User: Which surface of the archaeal ribonuclease VapC does this nanobody cover?

Target: MKGKESKLLDSSAWLSYFFGESKKIQAMVESEQLLYTSVISLFEIKRKFLREGIKDGSAALEFIKERSIVVELDEKIAEKAAAISVQKKLHAIDALIYATAIDSNAVLITGDRDFEGIDHAVVIK

Starting nanobody: EVQLLESGGGLVQPGGSLRLSCAASGRISDFKIMAWFRQAPGKERELVSEIFRAGPTAYADSVKGRFTISRDNSKNTLYLQMNSLKPEDTAVYYCNAGAYYGGGLEGYWGQGTLVTVSS

Co-folded model of the target and the binder:
């Protein structure tokens, strides 16, 4: 019995799409499948472009908001993330994003190798 | 060293169209982000449009629906199609290309091409 899992892309996965660095992520984004994004990933991407000073990243943010469901951070996700951070020894931001994926019944798609070996996370690239 | 050369500017009447081109000496497919900027006399240089290597684009509010950015990797050229031109579009237009994290002033700029929209 196969469950059809939704996918949640973090900031590294989204950037890999925009920069054309992964055929697997390109296939996900350009398909019709449902995608989620943590609001924290919008923060990470916007901050990264603001630090560069030339391009404000609006193309990326607009596309993400149109292509995916942006999941807000609420108290349920925050409390789950605290437990996950301690148990899996993940940094705070990573734990919040992972908890968002779990709360959305989604598999986390990431380029961050800190997630290797973690259930419901697929490291690509 | 990559060189960028803009062309296609000129004098056009309001409501007219122009297509700007930016030819690159290096492969444009190597650049993760390319963009058009413009600078009117006495104004700051402003972002007009940007395009990621994967295809997504964005536009300044003032040009949405009128301008279209595109790239043709086989011709090694970035384009800006400008329709329904207005006097306020008068500016020098610059092509920009670089890594997605330009680290301060990284990235390559062309010399610019002048667009004048006037009766």
């Amino acid at each position: 019995m196969k469950g059809k899992e939704s996918k949640l892309l973090d900031s590294s996965a989204w950037l890999s799409y925009f920069f054309g660095e992964s055929k697997k992520i390109q296939a996900m984004v350009e398909s019709e499948q449902l995608l989620y994004t943590s609001v924290i990933s919008l923060f990470e991407i916007k901050r990264k472009f603001l630090r560069e000073g030339i391009k404000d990243g609006s193309a990326a943010l607009e596309f993400i908001k149109e292509r995916s469901i942006v999941v807000e951070l609420d108290e349920k996700i925050a409390e789950k993330a605290a437990a996950i951070s301690v148990q899996k020894k993940l940094h705070a931001i990573d734990a919040l994003i992972y908890a968002t994926a779990i709360d959305s019944n989604a598999v986390l798609i990431t380029g961050d190798r800190d997630f290797e070996g973690i259930d419901h996370a697929v490291v690509i690239k | 060293e990559v060189q960028l050369l803009e062309s296609g500017g000129g004098l056009v009447q309001p409501g007219g169209s122009l297509r700007l081109s930016c030819a690159a000496s290096g492969r444009i497919s190597d650049f993760k982000i390319m963009a058009w900027f413009r600078q009117a006399p006495g104004k700051e240089r402003e972002l007009v449009s940007e395009i990621f290597r994967a295809g997504p684009t964005a536009y300044a509010d003032s040009v949405k629906g009128r301008f279209t950015i595109s790239r043709d990797n086989s011709k090694n050229t970035l384009y800006l199609q400008m329709n329904s031109l207005k006097p306020e579009d008068t500016a020098v237009y610059y092509c920009n290309a670089g890594a997605y994290y330009g680290g301060g002033l990284e990235g390559y700029w062309g010399q610019g091409t002048l667009v004048t929209v006037s009766s």

Model: It covers an aromatic patch formed by the target's helical Tyr17, Phe18, Phe19, Phe49 and Phe63, along with nearby charged residues and the loop from Ile54 to Gly57. Numbering is sequential along each chain, without an antibody scheme. All structures and binding effects here are computed, not measured.

User: Evaluate A54W in the nanobody: better binder, worse binder, or equivalent?

Model: A far worse binder, by prediction. Ala54 in CDR2 rests against the target's Tyr17 and Phe18, making a backbone hydrogen bond with Phe18. The mutant has no reliable pose, perhaps because tryptophan is too bulky for so close an approach. The starting sequence remains the working design.

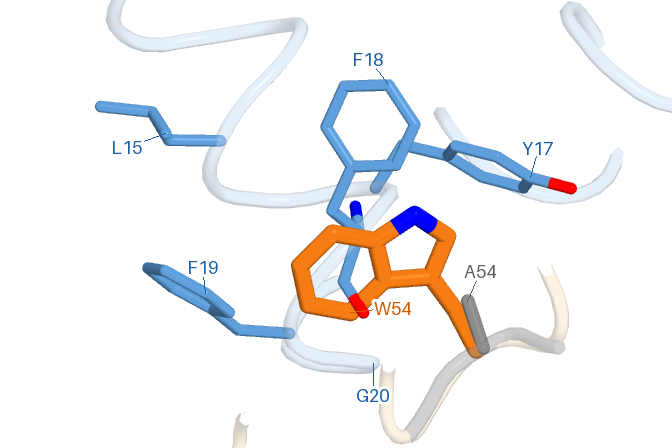
A54W overlaid on the earlier pose near target Tyr17 and Phe18, with the old side chain gray, the new one orange and target residues blue. Throughout, dashed lines are the polar contacts of just the one model drawn; the description keeps to bonds found in a majority of the models.

User: Is E50Y predicted to improve on the working design?

Model: No, it is roughly equal and is not kept. Glu50 in CDR2 hydrogen-bonds to the target's Ala59 backbone but lies near the like-charged Asp56. Tyrosine removes that repulsion and bonds to the Asp56 backbone instead, still touching Ala59. In CDR3, Tyr101 gains the target's Phe49 while Tyr100 loses its Phe19, so the changes may cancel.

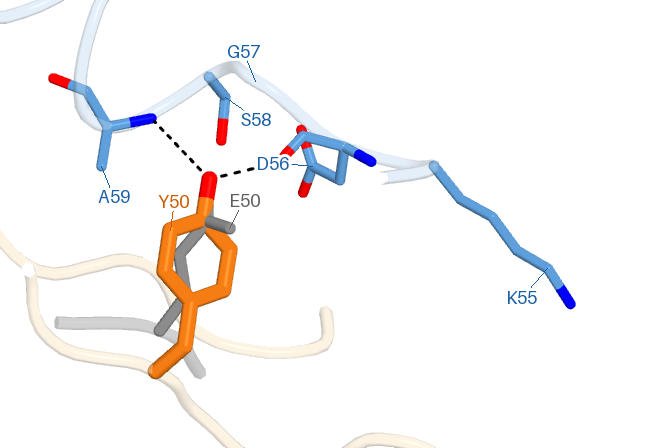
E50Y beside target Asp56 and Ala59.

User: Is complex formation favored or disfavored by S29T/L105W?

Model: Strongly favored in the prediction, so this becomes the working design. Position 29 in CDR1 has no steady target contact before or after. Leu105 in CDR3 has none either, but tryptophan reaches the target's Glu52 and Ile54. The binder's Arg53 also gains a backbone hydrogen bond with target Phe18, while its Ile33 leaves Phe19. The broad ring is the likelier contributor, though the mutations are not tested separately.

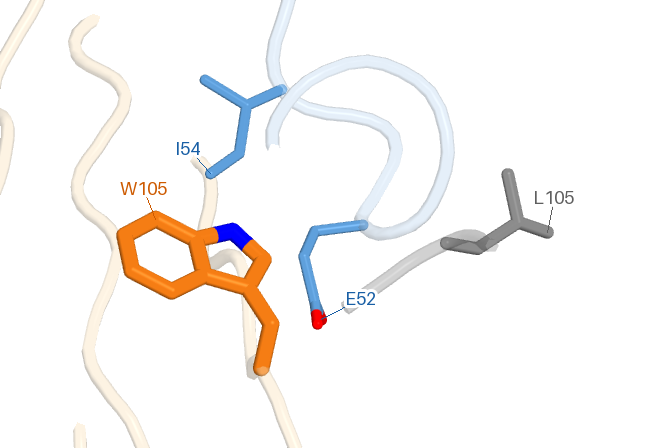
L105W near target Glu52 and Ile54, with the old binder overlaid on the new pose.

User: Is P56E/Y100I better, worse, or equivalent?

Model: Far worse in the model, with no dependable pose. Pro56 in CDR2 nestles against the target's Tyr17, Phe18 and Phe63, probably a poor place for a charge. Tyr100 now touches target Phe19 and Glu52 and hydrogen-bonds to Lys48, which an isoleucine side chain cannot do. Either mutation could be responsible.

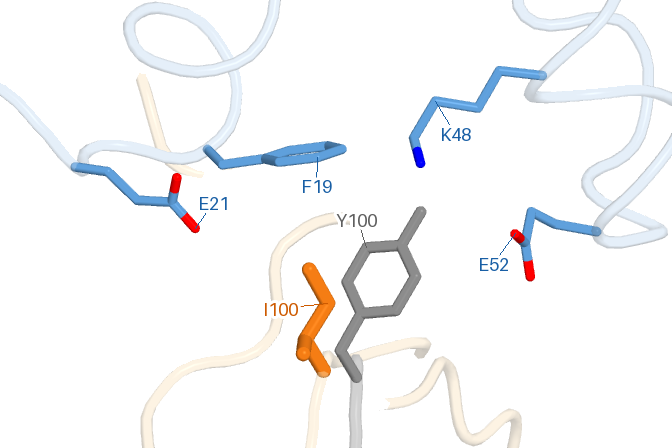
Y100I overlaid on the earlier pose near target Phe19, Lys48 and Glu52.

User: Does E50H/R53G improve on the working design?

Model: No, it is a large predicted step backward, with no convincing placement. Glu50 hydrogen-bonds to the target's Ser58 and Ala59 backbone, which histidine may not manage. Glycine removes the CDR2 Arg53 side chain from target Phe19 and may loosen the loop. Their separate effects are unknown.

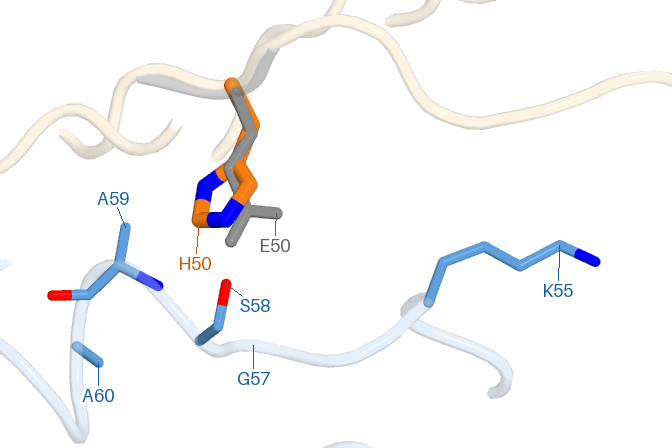
E50H overlaid on the earlier pose near target Gly57, Ser58 and Ala59.

User: Does I33M/P56N favor or disfavor the complex?

Model: It is predicted to disfavor it strongly, and the pose becomes uncertain. Ile33 in CDR1 touches the target's Ile54, and methionine is a more flexible substitute. Asparagine puts a polar group where Pro56 meets the target's aromatic rings. Both mutants replacing this proline fare badly, but each carries another mutation.

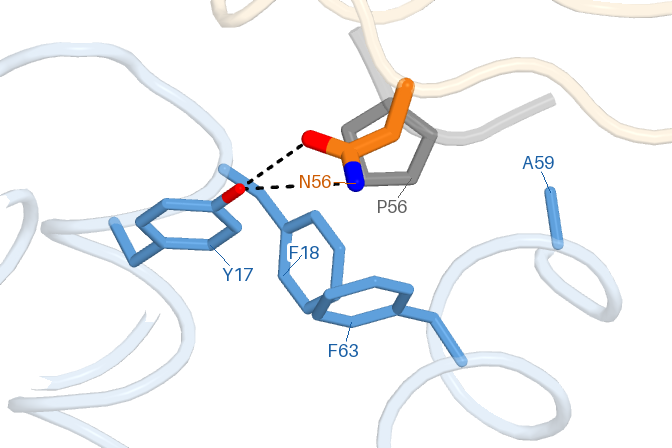
P56N beside target Tyr17, Phe18 and Phe63.

User: Evaluate K32Y: better, worse, or equivalent?

Model: Far worse, as modeled. Lys32 in CDR1 lies against the target's Phe19 and forms a salt bridge with its Glu21. Tyrosine keeps the packing but offers Glu21 only a neutral hydrogen bond. The binder's Glu50 gains a backbone partner in target Gly57, while Arg53 loses its bond to Phe18. The positive charge appears to matter.

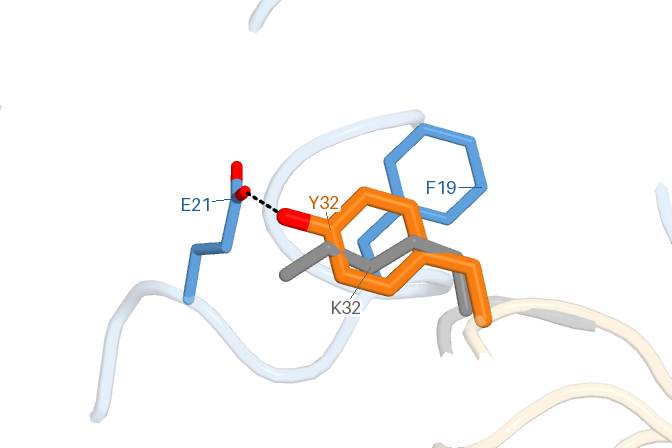
K32Y beside target Phe19 and Glu21.

User: Is F52R/W105R an improvement?

Model: No, predicted binding falls sharply and no trustworthy pose emerges. Phe52 in CDR2 sits among the target's Phe18, Phe19, Phe49, Ala59 and Ala60, where burying a charge should be costly. The other arginine replaces the ring lying on target Glu52 and Ile54. The pair cannot show which matters more.

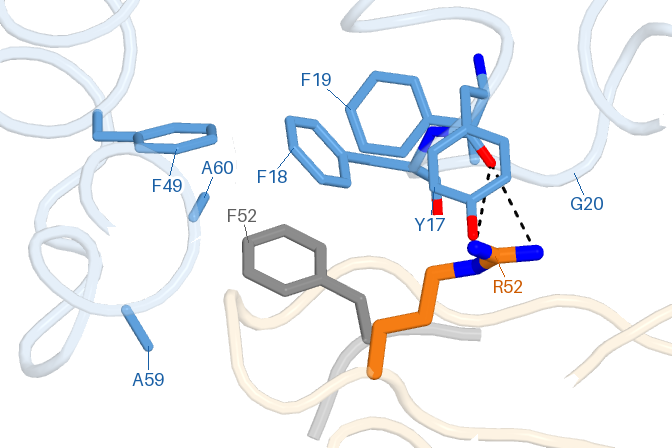
F52R among target Phe18, Phe19, Phe49, Ala59 and Ala60.

User: Is complex formation favored by K32F?

Model: It is heavily disfavored in the calculation, without a settled pose. Phenylalanine could in principle cover the target's Phe19, but it offers Glu21 neither a charge nor a hydrogen bond. Together with the tyrosine mutant, this suggests that a ring cannot replace the salt bridge.

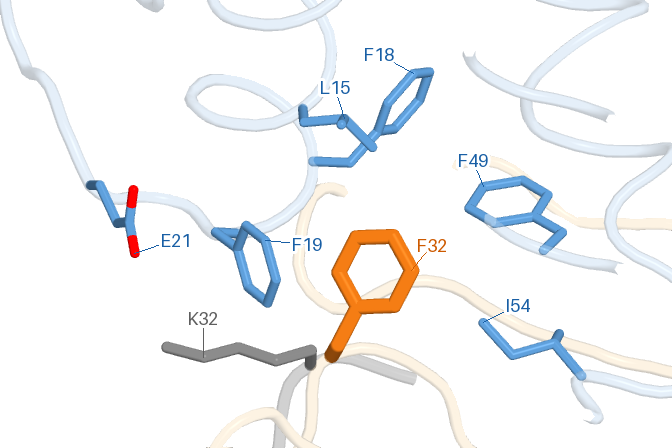
K32F near target Phe19 and Glu21.

User: How does R53T/Y100L compare: better, worse, or equivalent?

Model: Far worse, by prediction. Thr53 preserves arginine's backbone bond to the target's Phe18 and its contact with Phe19. Leu100 still touches Phe19 but loses tyrosine's contact with target Glu52 and its hydrogen bond to Lys48. The visible losses point to position 100, although threonine may contribute.

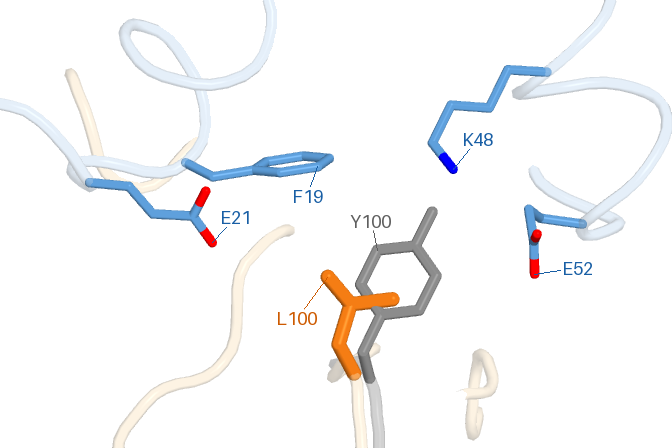
Y100L near target Phe19, Lys48 and Glu52.

User: Does Y100M improve on the working design?

Model: No, it is a predicted step backward. Methionine only grazes the target's Lys48 and Glu52, giving up the Lys48 hydrogen bond and the packing on Phe19. This single mutation suggests that tyrosine suits the mixed surface by offering both a ring and a hydroxyl.

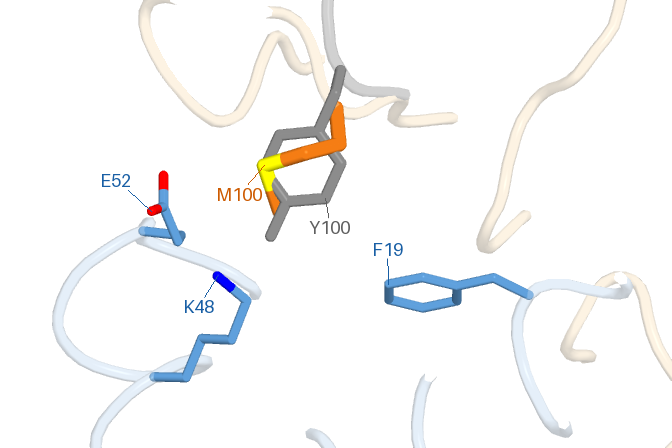
Y100M near target Phe19, Lys48 and Glu52.

User: Is the complex favored or disfavored by W105I?

Model: Strongly disfavored, the model indicates. Isoleucine touches the target's Phe19 instead of its Glu52 and Ile54. The binder's Tyr100 also loses Phe19 and the Lys48 hydrogen bond, and its Pro56 loses Tyr17. Tryptophan's size may help seat the wider interface in a way that a smaller hydrophobic group cannot.

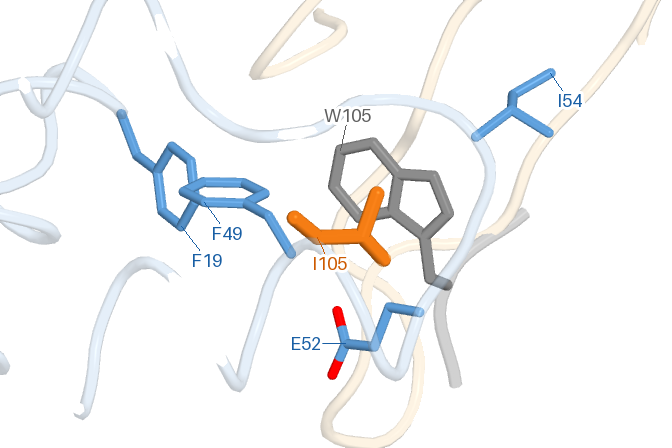
W105I near target Phe19, Glu52 and Ile54.

User: Evaluate F52D: better, worse, or equivalent?

Model: A far worse predicted binder, with no reliable pose. Aspartate is short and charged, so it probably leaves a gap among the target's Phe18, Phe19 and Phe49 while giving up water without finding a compensating partner.

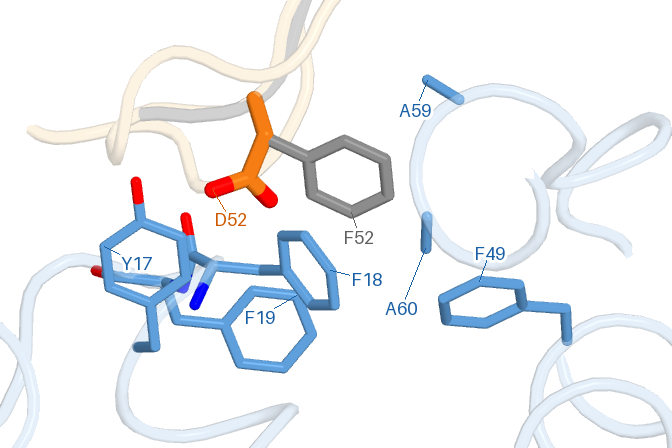
F52D overlaid on the earlier pose among target Phe18, Phe19 and Phe49.

User: Is A54M an improvement?

Model: No, it is a large step backward in the prediction. Methionine keeps alanine's contacts with the target's Tyr17 and Phe18 and adds Gly20 and Gln26. However, the binder's Arg53 loses its backbone bond to Phe18, and Pro56 loses Tyr17. As with tryptophan here, extra bulk seems to disturb the fit of CDR2.

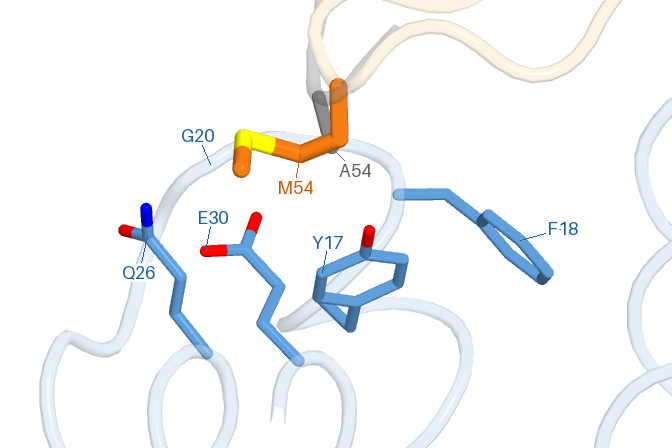
A54M near target Tyr17, Phe18, Gly20 and Gln26.

User: Does E50Y/F52M favor complex formation?

Model: It is computed to disfavor it strongly, leaving the placement unresolved. Tyr50 replaces the glutamate bonded to the target's Ser58 and Ala59 backbone, and Met52 removes the ring from the hydrophobic pocket. E50Y alone is neutral in the starting design, which casts suspicion on methionine, but the background differs here.

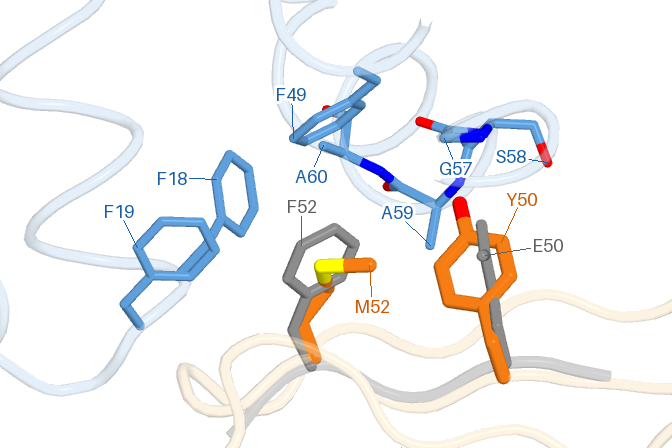
E50Y/F52M overlaid on the earlier pose near target Phe18, Phe19, Phe49 and Ala59.

User: Is F52R alone better, worse, or equivalent?

Model: Far worse by prediction, again without a credible pose. The binder keeps Trp105, so replacing Phe52 is enough to do the damage. The pocket around the target's Phe18, Phe19 and Phe49 appears to suit neither sign of charge.

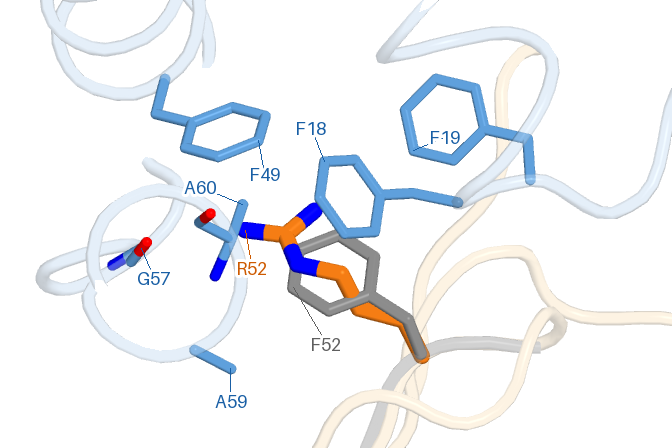
F52R overlaid on the earlier pose among target Phe18, Phe19 and Phe49.

User: Does I33Y improve on the working design?

Model: Yes, it is a predicted improvement and becomes the working design. Tyrosine touches the target's Ile54, as isoleucine does. The binder's Glu50 gains a hydrogen bond to the target's Gly57 backbone and Trp105 gains one to the Glu52 backbone, while framework Phe37 loses target Lys55. The ring may settle its neighbors, since its own contact does not explain the gain.

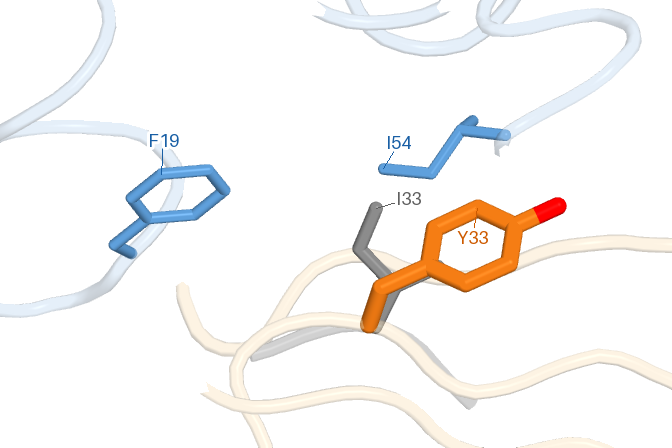
I33Y near target Phe19 and Ile54.

User: Which design is best overall?

Model: The one carrying S29T/I33Y/L105W, which has a confidently modeled interface and is predicted to bind far better than the start.

Final nanobody: EVQLLESGGGLVQPGGSLRLSCAASGRITDFKYMAWFRQAPGKERELVSEIFRAGPTAYADSVKGRFTISRDNSKNTLYLQMNSLKPEDTAVYYCNAGAYYGGGWEGYWGQGTLVTVSS

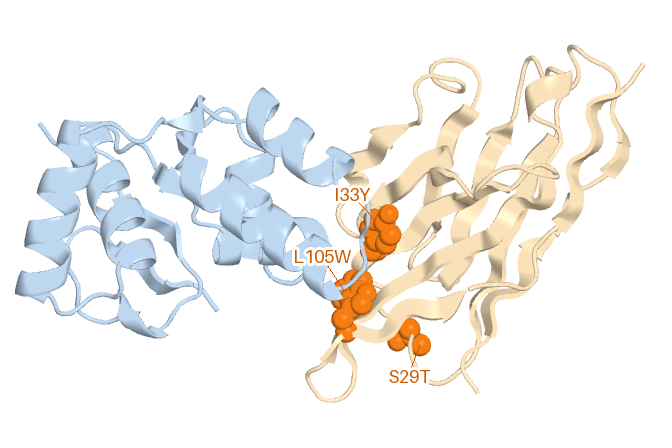
The whole final complex, with the target pale blue, the binder pale orange and side chains that differ from the start as orange spheres.

User: What does this target want from a binder?

Model: The predictions favor a close-fitting CDR2 on the aromatic patch: Phe52 in the pocket lined by the target's Phe18, Phe19 and Phe49, and a small Ala54 where the backbones meet. Pro56 and Arg53 belong to that fit, though they are only changed in pairs.

Around it, they favor a positive Lys32 for target Glu21, Tyr100 spanning target Phe19, Lys48 and Glu52, and the large rings of Trp105 and Tyr33 against target Ile54. The binder's Glu50 bonds to the target's backbone, but tyrosine is tolerated there in the starting design.

On the binder, they argue against charge at 52, bulk at 54, aromatic rings at 32, and smaller nonaromatic side chains at 100 or 105.